# Side-chain swaps in a minibinder against a phage transcription factor

The starting design was a helical minibinder of 93 residues, modelled against a transcription factor, or possibly one domain of it, from an unclassified Caudoviricetes phage.

Target: MSKVGDLLQNLSDKYVASDELRQSRLDICATCPFSIMKKFTIELNICDSCGCVISQKTKIKSAECPEGKW

Starting design: SNKSMIKAIKKIGKLLDKLLKHPIKAPNLVILGELLDVLEALATGKGFTKKELKKKLKKQKKQLKKIDDPKYKKQNKIIDKIIDELQKVVDNQ

Folding the sequences together gives this model.
């Protein structure tokens, strides 16, 4: 339905980072000294400044790097 | 029904606005990231079947219940409601 689809798209656009934005954030974190690889069941990069899982935080459109890098 | 989905979608937006007024604690951040994947999949119609989305939401509900530290109680309550509303949208898809 077009109204349901429009509302879902508007919501996604407001809260979910685009692929381009997310990739630019990931590229910045890839060379950041605060990005620490941790081994769990899989390998994950944690930001040592905020204690966040980088792969998840970068999906949030309104999120900001605590070091101001993005 | 379309009316039920529209109501749920609007409520998700209000709940996300409320949640994002404050920094999100690390364990809740993981759950939120998975819920944003569900939202994006619903919006684009790509990536996951209805059955996969239902399973994903059930998993996140279970993971949320494992976060029982009182300092996360407020964020957990909001995220729990977001999961409930997403389940309504998926079920009526």
């Amino acid at each position: 339905m077009s109204k349901v689809g429009d509302l879902l798209q508007n919501l996604s656009d407001k809260y979910v980072a685009s692929d381009e934005l997310r990739q630019s954030r990931l590229d910045i974190c890839a060379t950041c000294p605060f990005s620490i690889m941790k081994k769990f069941t899989i390998e994950l990069n944690i930001c040592d400044s905020c204690g966040c899982v980088i792969s998840q935080k970068t999906k949030i459109k309104s999120a900001e790097c605590p070091e101001g890098k993005w | 029904s379309n009316k039920s989905m529209i109501k749920a979608i609007k409520k998700i937006g209000k709940l996300l606005d409320k949640l994002l007024k404050h920094p999100i604690k690390a364990p809740n951040l993981v759950i939120l990231g998975e819920l944003l994947d569900v939202l994006e999949a619903l919006a684009t119609g790509k990536g996951f079947t209805k059955k996969e989305l239902k399973k994903k939401l059930k998993k996140q509900k279970k993971q949320l219940k494992k976060i029982d530290d009182p300092k996360y109680k407020k964020q957990n309550k909001i995220i729990d409601k977001i999961i409930d509303e997403l389940q309504k949208v998926v079920d009526n898809q």

The binder's first helix lay along the target helix running from Lys3 to Tyr15. Its second helix met that same stretch and extended across the target's Cys52, Gln56, Lys57, Lys59 and Ile60. The interface was largely hydrophobic, with salt bridges from binder Asp17 to target Lys14 and from binder Asp37 to target Lys59.

All structures and effects on binding described here were computed, not measured. Each mutant carried one swap in the binder and was compared with the baseline, the best design up to that point.

## 1. L16M

Leu16, in the binder's first helix, rested against target Tyr15. Introducing L16M was predicted to leave binding intact. Methionine kept the contact, suggesting that either flexible or branched hydrophobic side chains can cover this ring.

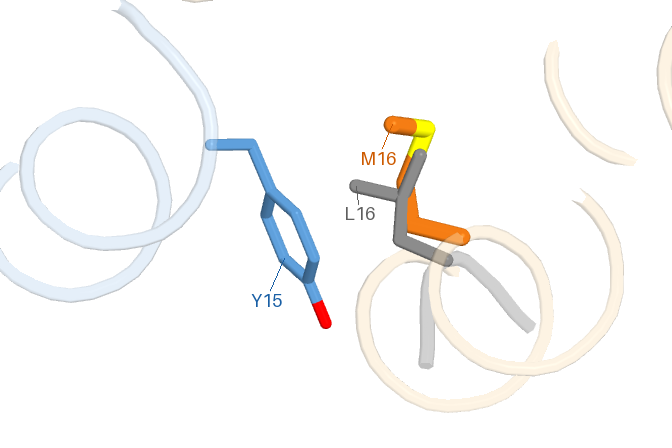
L16M beside target Tyr15, with the old side chain gray, the new one orange and target residues blue. In every panel, a dashed line is a polar contact in that particular model; only those that persist from model to model count as bonds in the text.

## 2. E34Q

Glu34, in the second helix, hydrogen-bonded to target Gln56. E34Q appeared to have no effect on predicted binding. Glutamine only grazed Gln56, so the original bond probably contributed little.

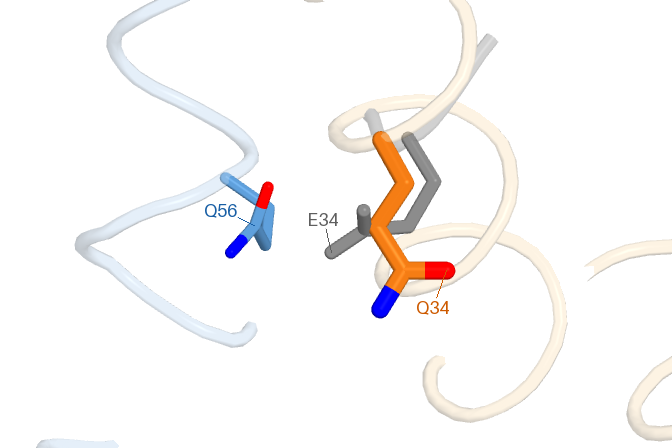
E34Q with target Gln56.

## 3. I12V

Ile12, in the first helix, contacted target Leu11. According to the structural model, I12V left binding unaffected. Valine still reached Leu11, and the missing methyl group seemed dispensable.

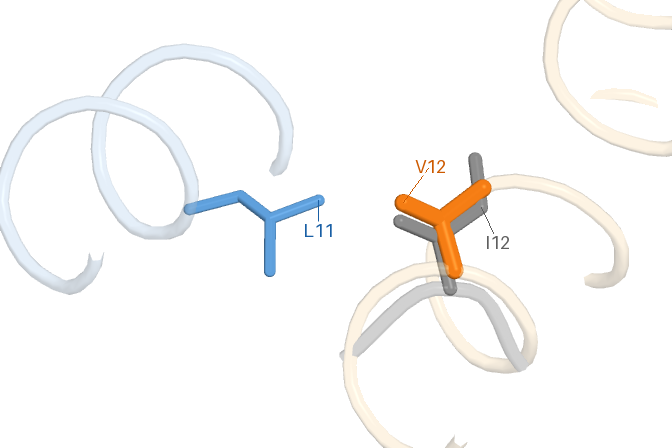
I12V next to target Leu11.

## 4. M5R

Met5, near the binder's amino terminus, lay against target Val4. Scoring M5R suggested unchanged binding in the model. Arginine maintained the contact, plausibly through the nonpolar stem of its side chain.

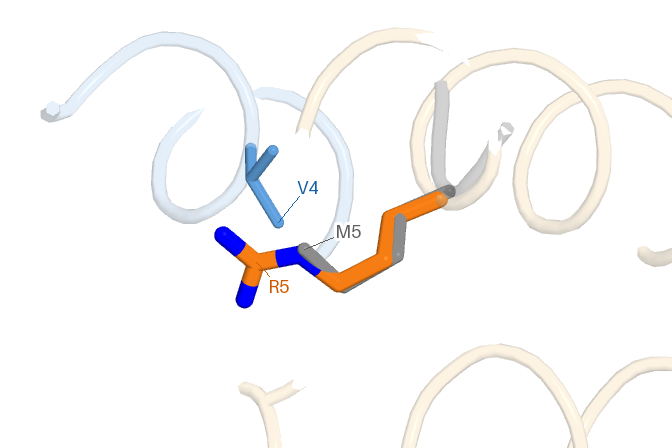
M5R and target Val4.

## 5. L29M

Leu29, in the second helix, touched target Cys52 and Lys57. In silico, L29M did not appreciably alter affinity. Methionine additionally reached target Val53 and Gln56, but this wider contact brought no evident benefit.

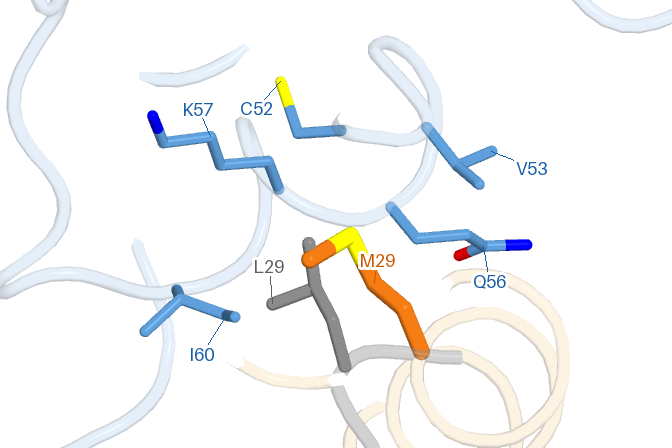
L29M among target Cys52, Val53, Gln56, Lys57 and Ile60.

## 6. K10I

Lys10, in the first helix, sat near the like charge of target Lys3. Binding was expected to remain intact with K10I. Isoleucine removed that pairing but found no lasting partner on the target, implying that any repulsion had been minor.

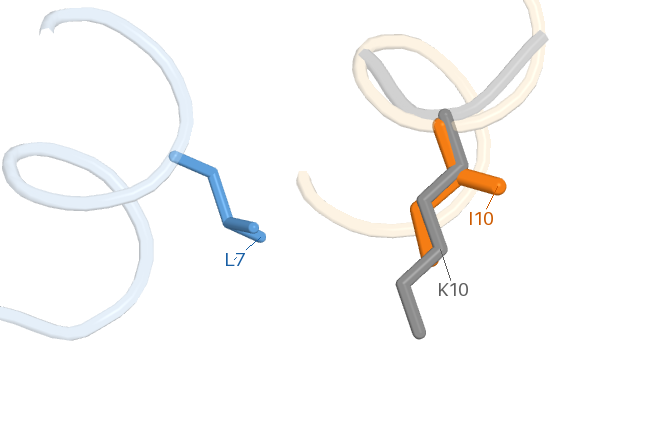
K10I near target Leu7.

## 7. A43F

Ala43, in the second helix, fitted against target Leu8 and Gln9. A43F appeared to impair modelled binding. Phenylalanine kept both contacts and reached target Ser12, while binder Leu39 lost touch with that serine. The ring may have been too bulky for the space between the helices.

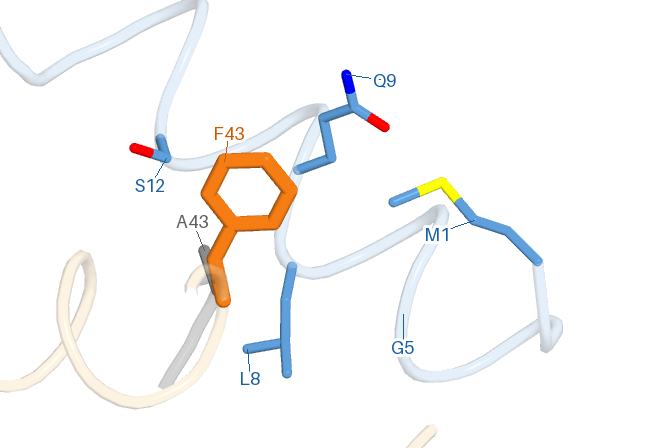
A43F with target Met1, Gly5, Leu8, Gln9 and Ser12.

## 8. E85N

Glu85, in the fourth helix, had no persistent contact with the target. The model indicated that E85N left binding unaffected. Asparagine made none either, as expected for a position away from the interface.

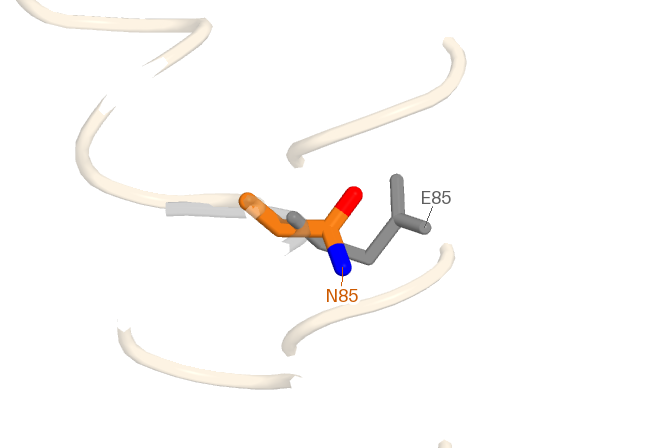
E85N, with no target residue close enough to be drawn.

## 9. I6M

Ile6, in the first helix, sat against target Lys3, Val4 and Leu7. The calculation for I6M suggested unchanged binding. Methionine met the same residues, so hydrophobic character may have mattered more than branching.

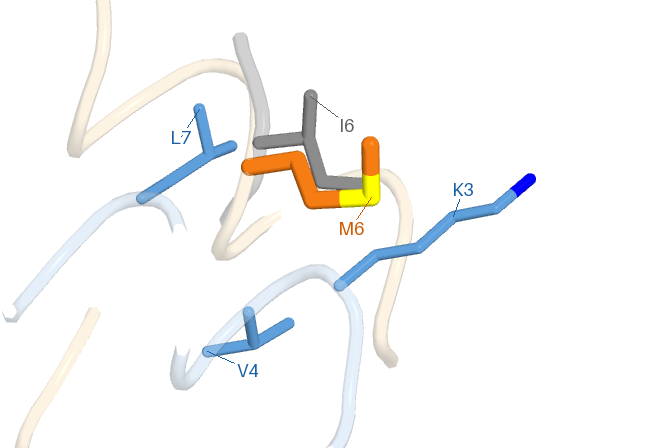
I6M beside target Lys3, Val4 and Leu7.

## 10. L39F

Leu39, in the second helix, contacted target Leu11 and Ser12. In silico, L39F lowered affinity. Phenylalanine added a contact with target Leu8, but binder Ile12 parted from target Leu11, and binder Ala43 from target Gln9. The larger ring probably disturbed the fit of its neighbours.

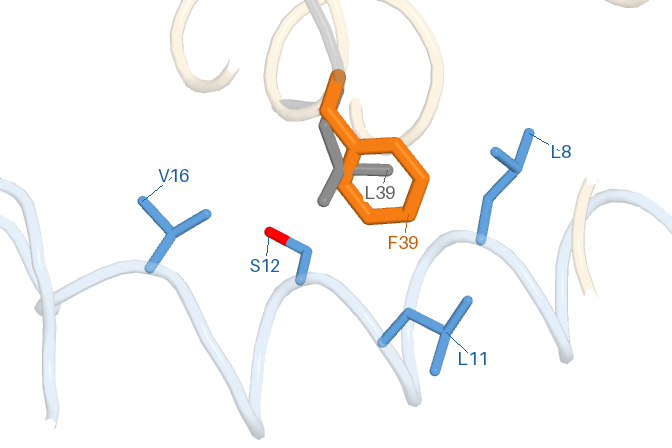
L39F among target Leu8, Leu11, Ser12 and Val16.

## 11. L32F

Leu32, in the second helix, leaned on target Ile60. Introducing L32F was predicted to preserve binding. Phenylalanine retained that contact, and binder Lys25 gained a hydrogen bond to the backbone of target Cys50. This site evidently had room for a ring, without rewarding it.

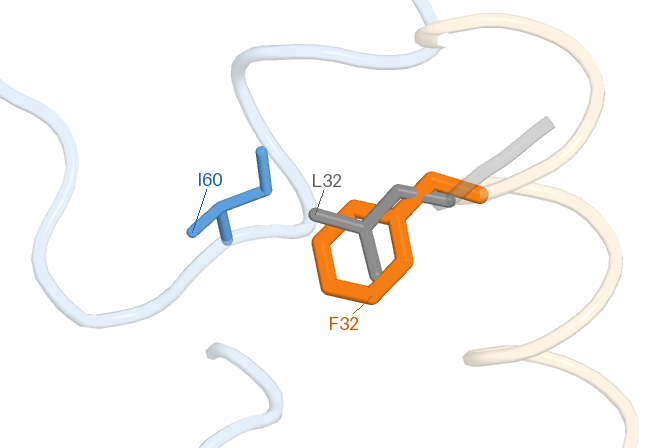
L32F next to target Ile60.

## 12. M5V

Binder Met5 made its contact with target Val4. M5V appeared to have no effect on computed binding. Valine still touched Val4, although binder Ile6 no longer did. Together with the arginine mutant, this pointed to a permissive position at the edge of the interface.

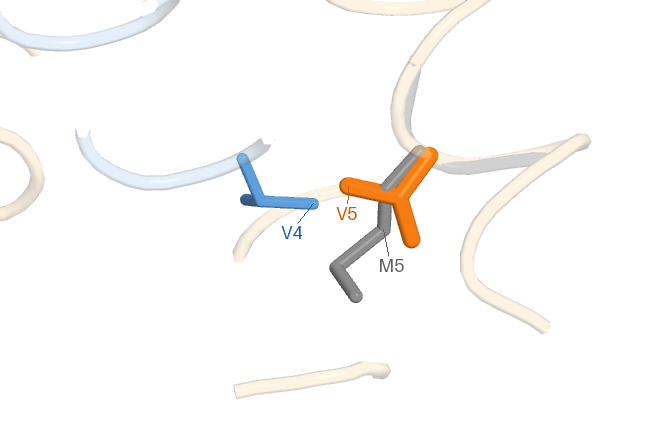
M5V and target Val4.

## 13. L20H

Leu20, in the first helix, lay against target Tyr15. According to the model, L20H decreased binding. Histidine stayed on Tyr15 and hydrogen-bonded to target Ser62, while binder Asp17 gained a backbone hydrogen bond to Tyr15. These gains do not explain the result, though partly burying a polar ring in place of leucine may have been costly.

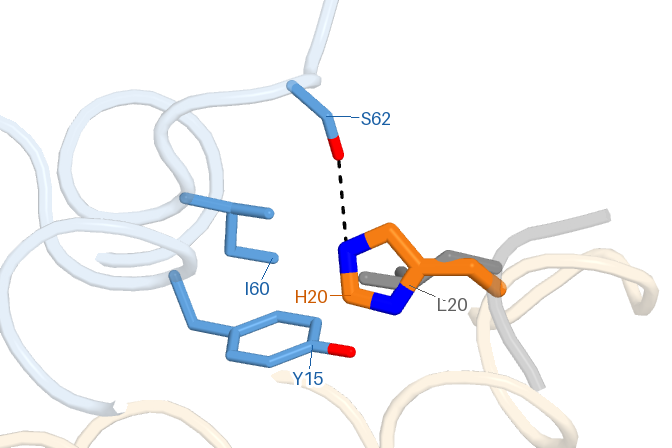
L20H with target Tyr15, Ile60 and Ser62.

## 14. A26M

Ala26, in the loop between the first two helices, only brushed target Gly51. Scoring A26M suggested better binding in the model. Methionine reached Val53 on a target strand, probably covering a hydrophobic surface that alanine was too short to meet. This mutant became the baseline, and A26M was carried forward.

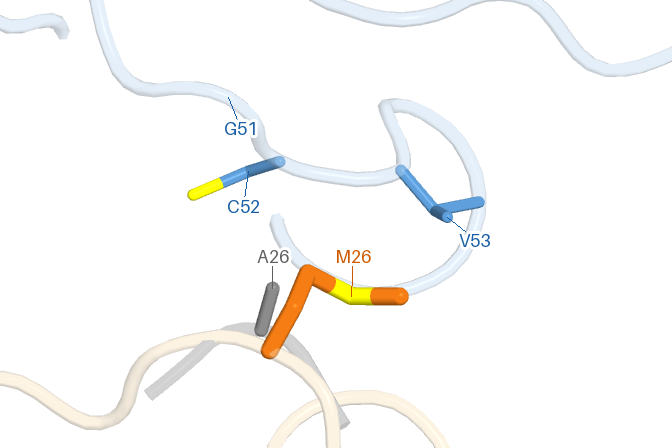
A26M beside target Gly51, Cys52 and Val53.

## 15. E40K

In the baseline, Glu40 of the second helix touched target Val16, lay near the like-charged Asp19 and formed a salt bridge with Arg22. In silico, E40K left affinity much as it was. Lysine bridged to Asp19 instead and lost the Val16 contact, while binder Leu36 gained one with target Lys59. Trading one charged partner for another may have roughly cancelled out.

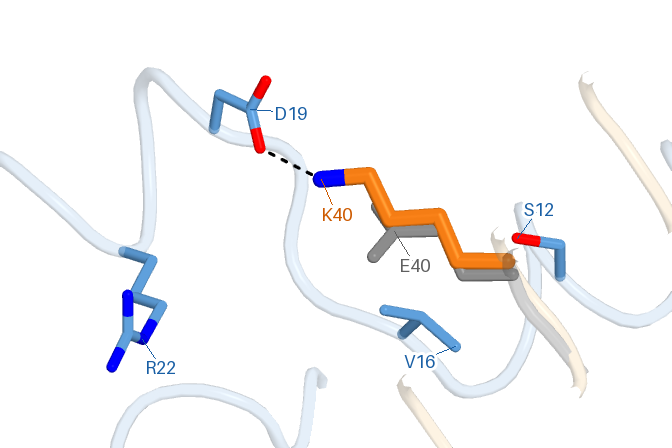
E40K with target Ser12, Val16, Asp19 and Arg22.

## 16. D17E

Asp17, in the first helix, formed a salt bridge with target Lys14 and a hydrogen bond to Tyr15. Introducing D17E was expected to leave binding intact. Glutamate showed only a backbone hydrogen bond to Tyr15, so the salt bridge seemed nonessential.

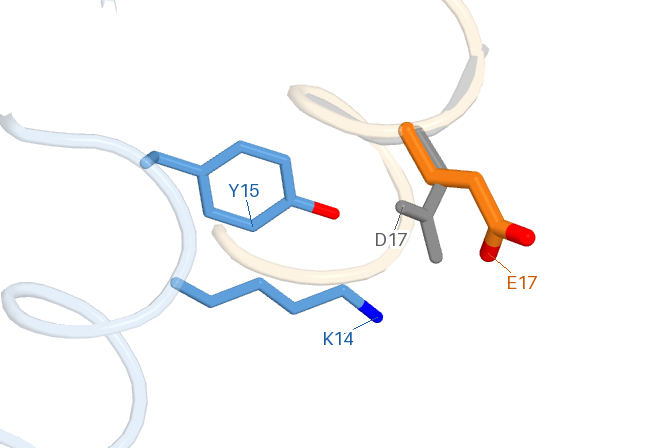
D17E near target Lys14 and Tyr15.

## 17. L39V

Binder Leu39 rested against target Leu11 and Ser12. L39V appeared to make no difference to predicted binding. Valine held both contacts, and binder Asp17 settled against target Tyr15. Given the phenylalanine result, this position seemed to tolerate a smaller side chain more readily than a larger one.

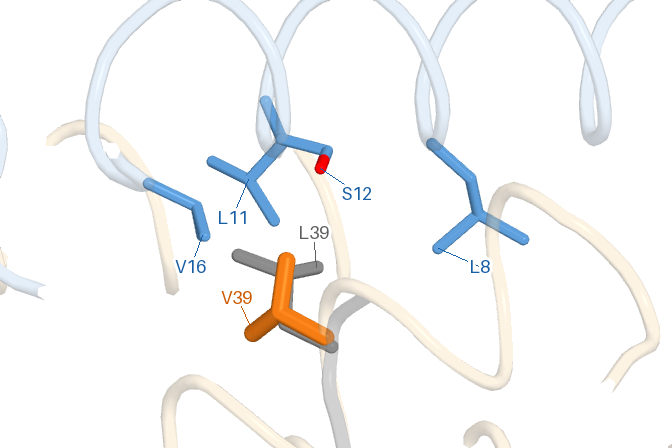
L39V among target Leu8, Leu11, Ser12 and Val16.

## 18. L29K

Binder Leu29 lay against target Cys52 and Lys57. According to the structural model, L29K decreased binding. Lysine kept those contacts and added target Ile60, and binder Val30 reached target Val53. However, the new positive charge sat close to Lys57. Since uncharged methionine had been tolerated, repulsion was the likely cause.

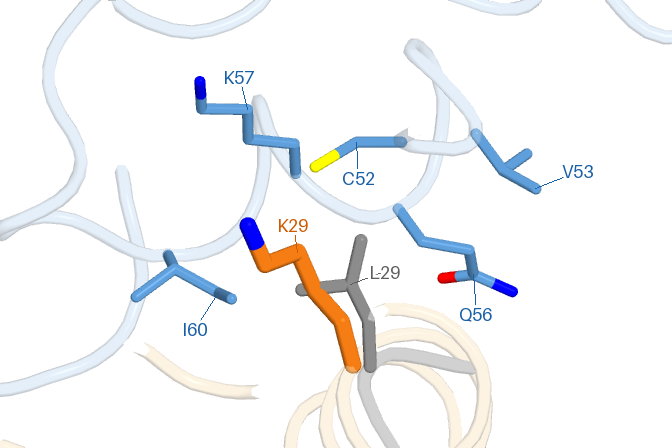
L29K with target Cys52, Val53, Gln56, Lys57 and Ile60.

## 19. L29D

The baseline still had Leu29 in contact with target Cys52 and Lys57. Scoring L29D pointed to better predicted binding. Aspartate stayed against Cys52, gave up the Lys57 contact and hydrogen-bonded to the backbone of target Val53. Binder Met26 also gained contacts with target Ile46 and Cys52, and a backbone-to-backbone hydrogen bond with Gly51.

A short hydrogen-bond acceptor may have helped seat the loop against the strand, which leucine, methionine and lysine could not do in this way. The nearby positive charge may also have suited aspartate, although no salt bridge was seen. The swap was kept.

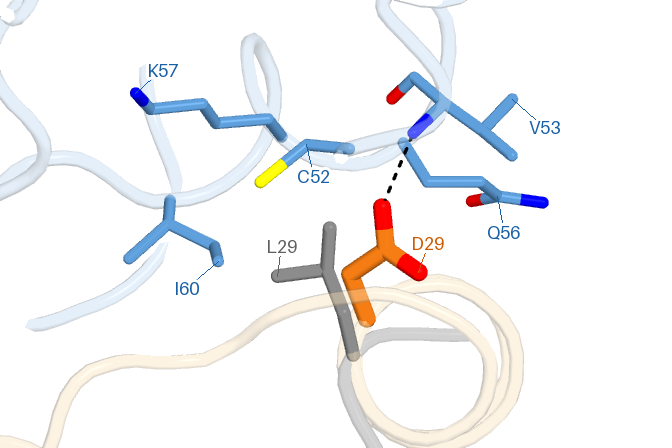
L29D among target Cys52, Val53, Gln56, Lys57 and Ile60.

## Final design and what the predictions favor

The best design was A26M/L29D. It was predicted to bind far better than the starting design, with a confidently modelled interface.

Final design: SNKSMIKAIKKIGKLLDKLLKHPIKMPNDVILGELLDVLEALATGKGFTKKELKKKLKKQKKQLKKIDDPKYKKQNKIIDKIIDELQKVVDNQ

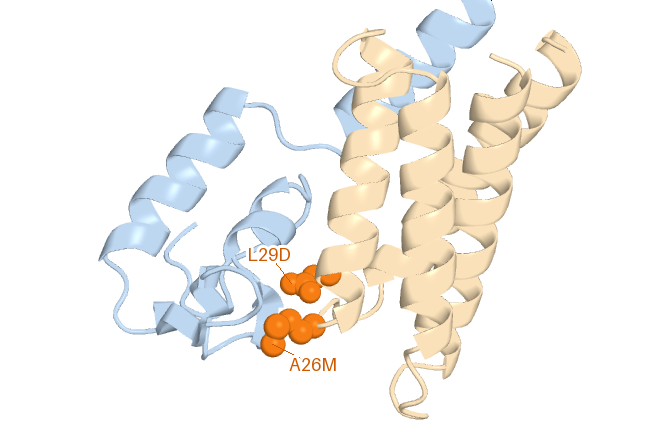
The final complex, with the target pale blue, the binder pale orange and the side chains that differ from the start as orange spheres.

The predictions favored a hydrophobic face along the target helix from Val4 to Tyr15, supplied by binder positions 6, 9, 12, 16, 20, 39, 42 and 43, with positions 32 and 36 covering target Ile60. Conservative swaps at 6, 12, 16 and 39 were tolerated, as was phenylalanine at 32. Position 5 accepted varied side chains, and swaps at the charged positions 10, 17, 34 and 40 changed little.

The predicted gains came at the target's strand residues Ile46 and Gly51 to Val53. These favored a long hydrophobic side chain at binder position 26 and a short acidic one at 29, able to accept a backbone hydrogen bond; the latter was tested only with Met26 present. The predictions argued against bulky rings at 39 and 43, histidine in place of leucine at 20, and a positive charge at 29 beside target Lys57, even though each of these added contacts.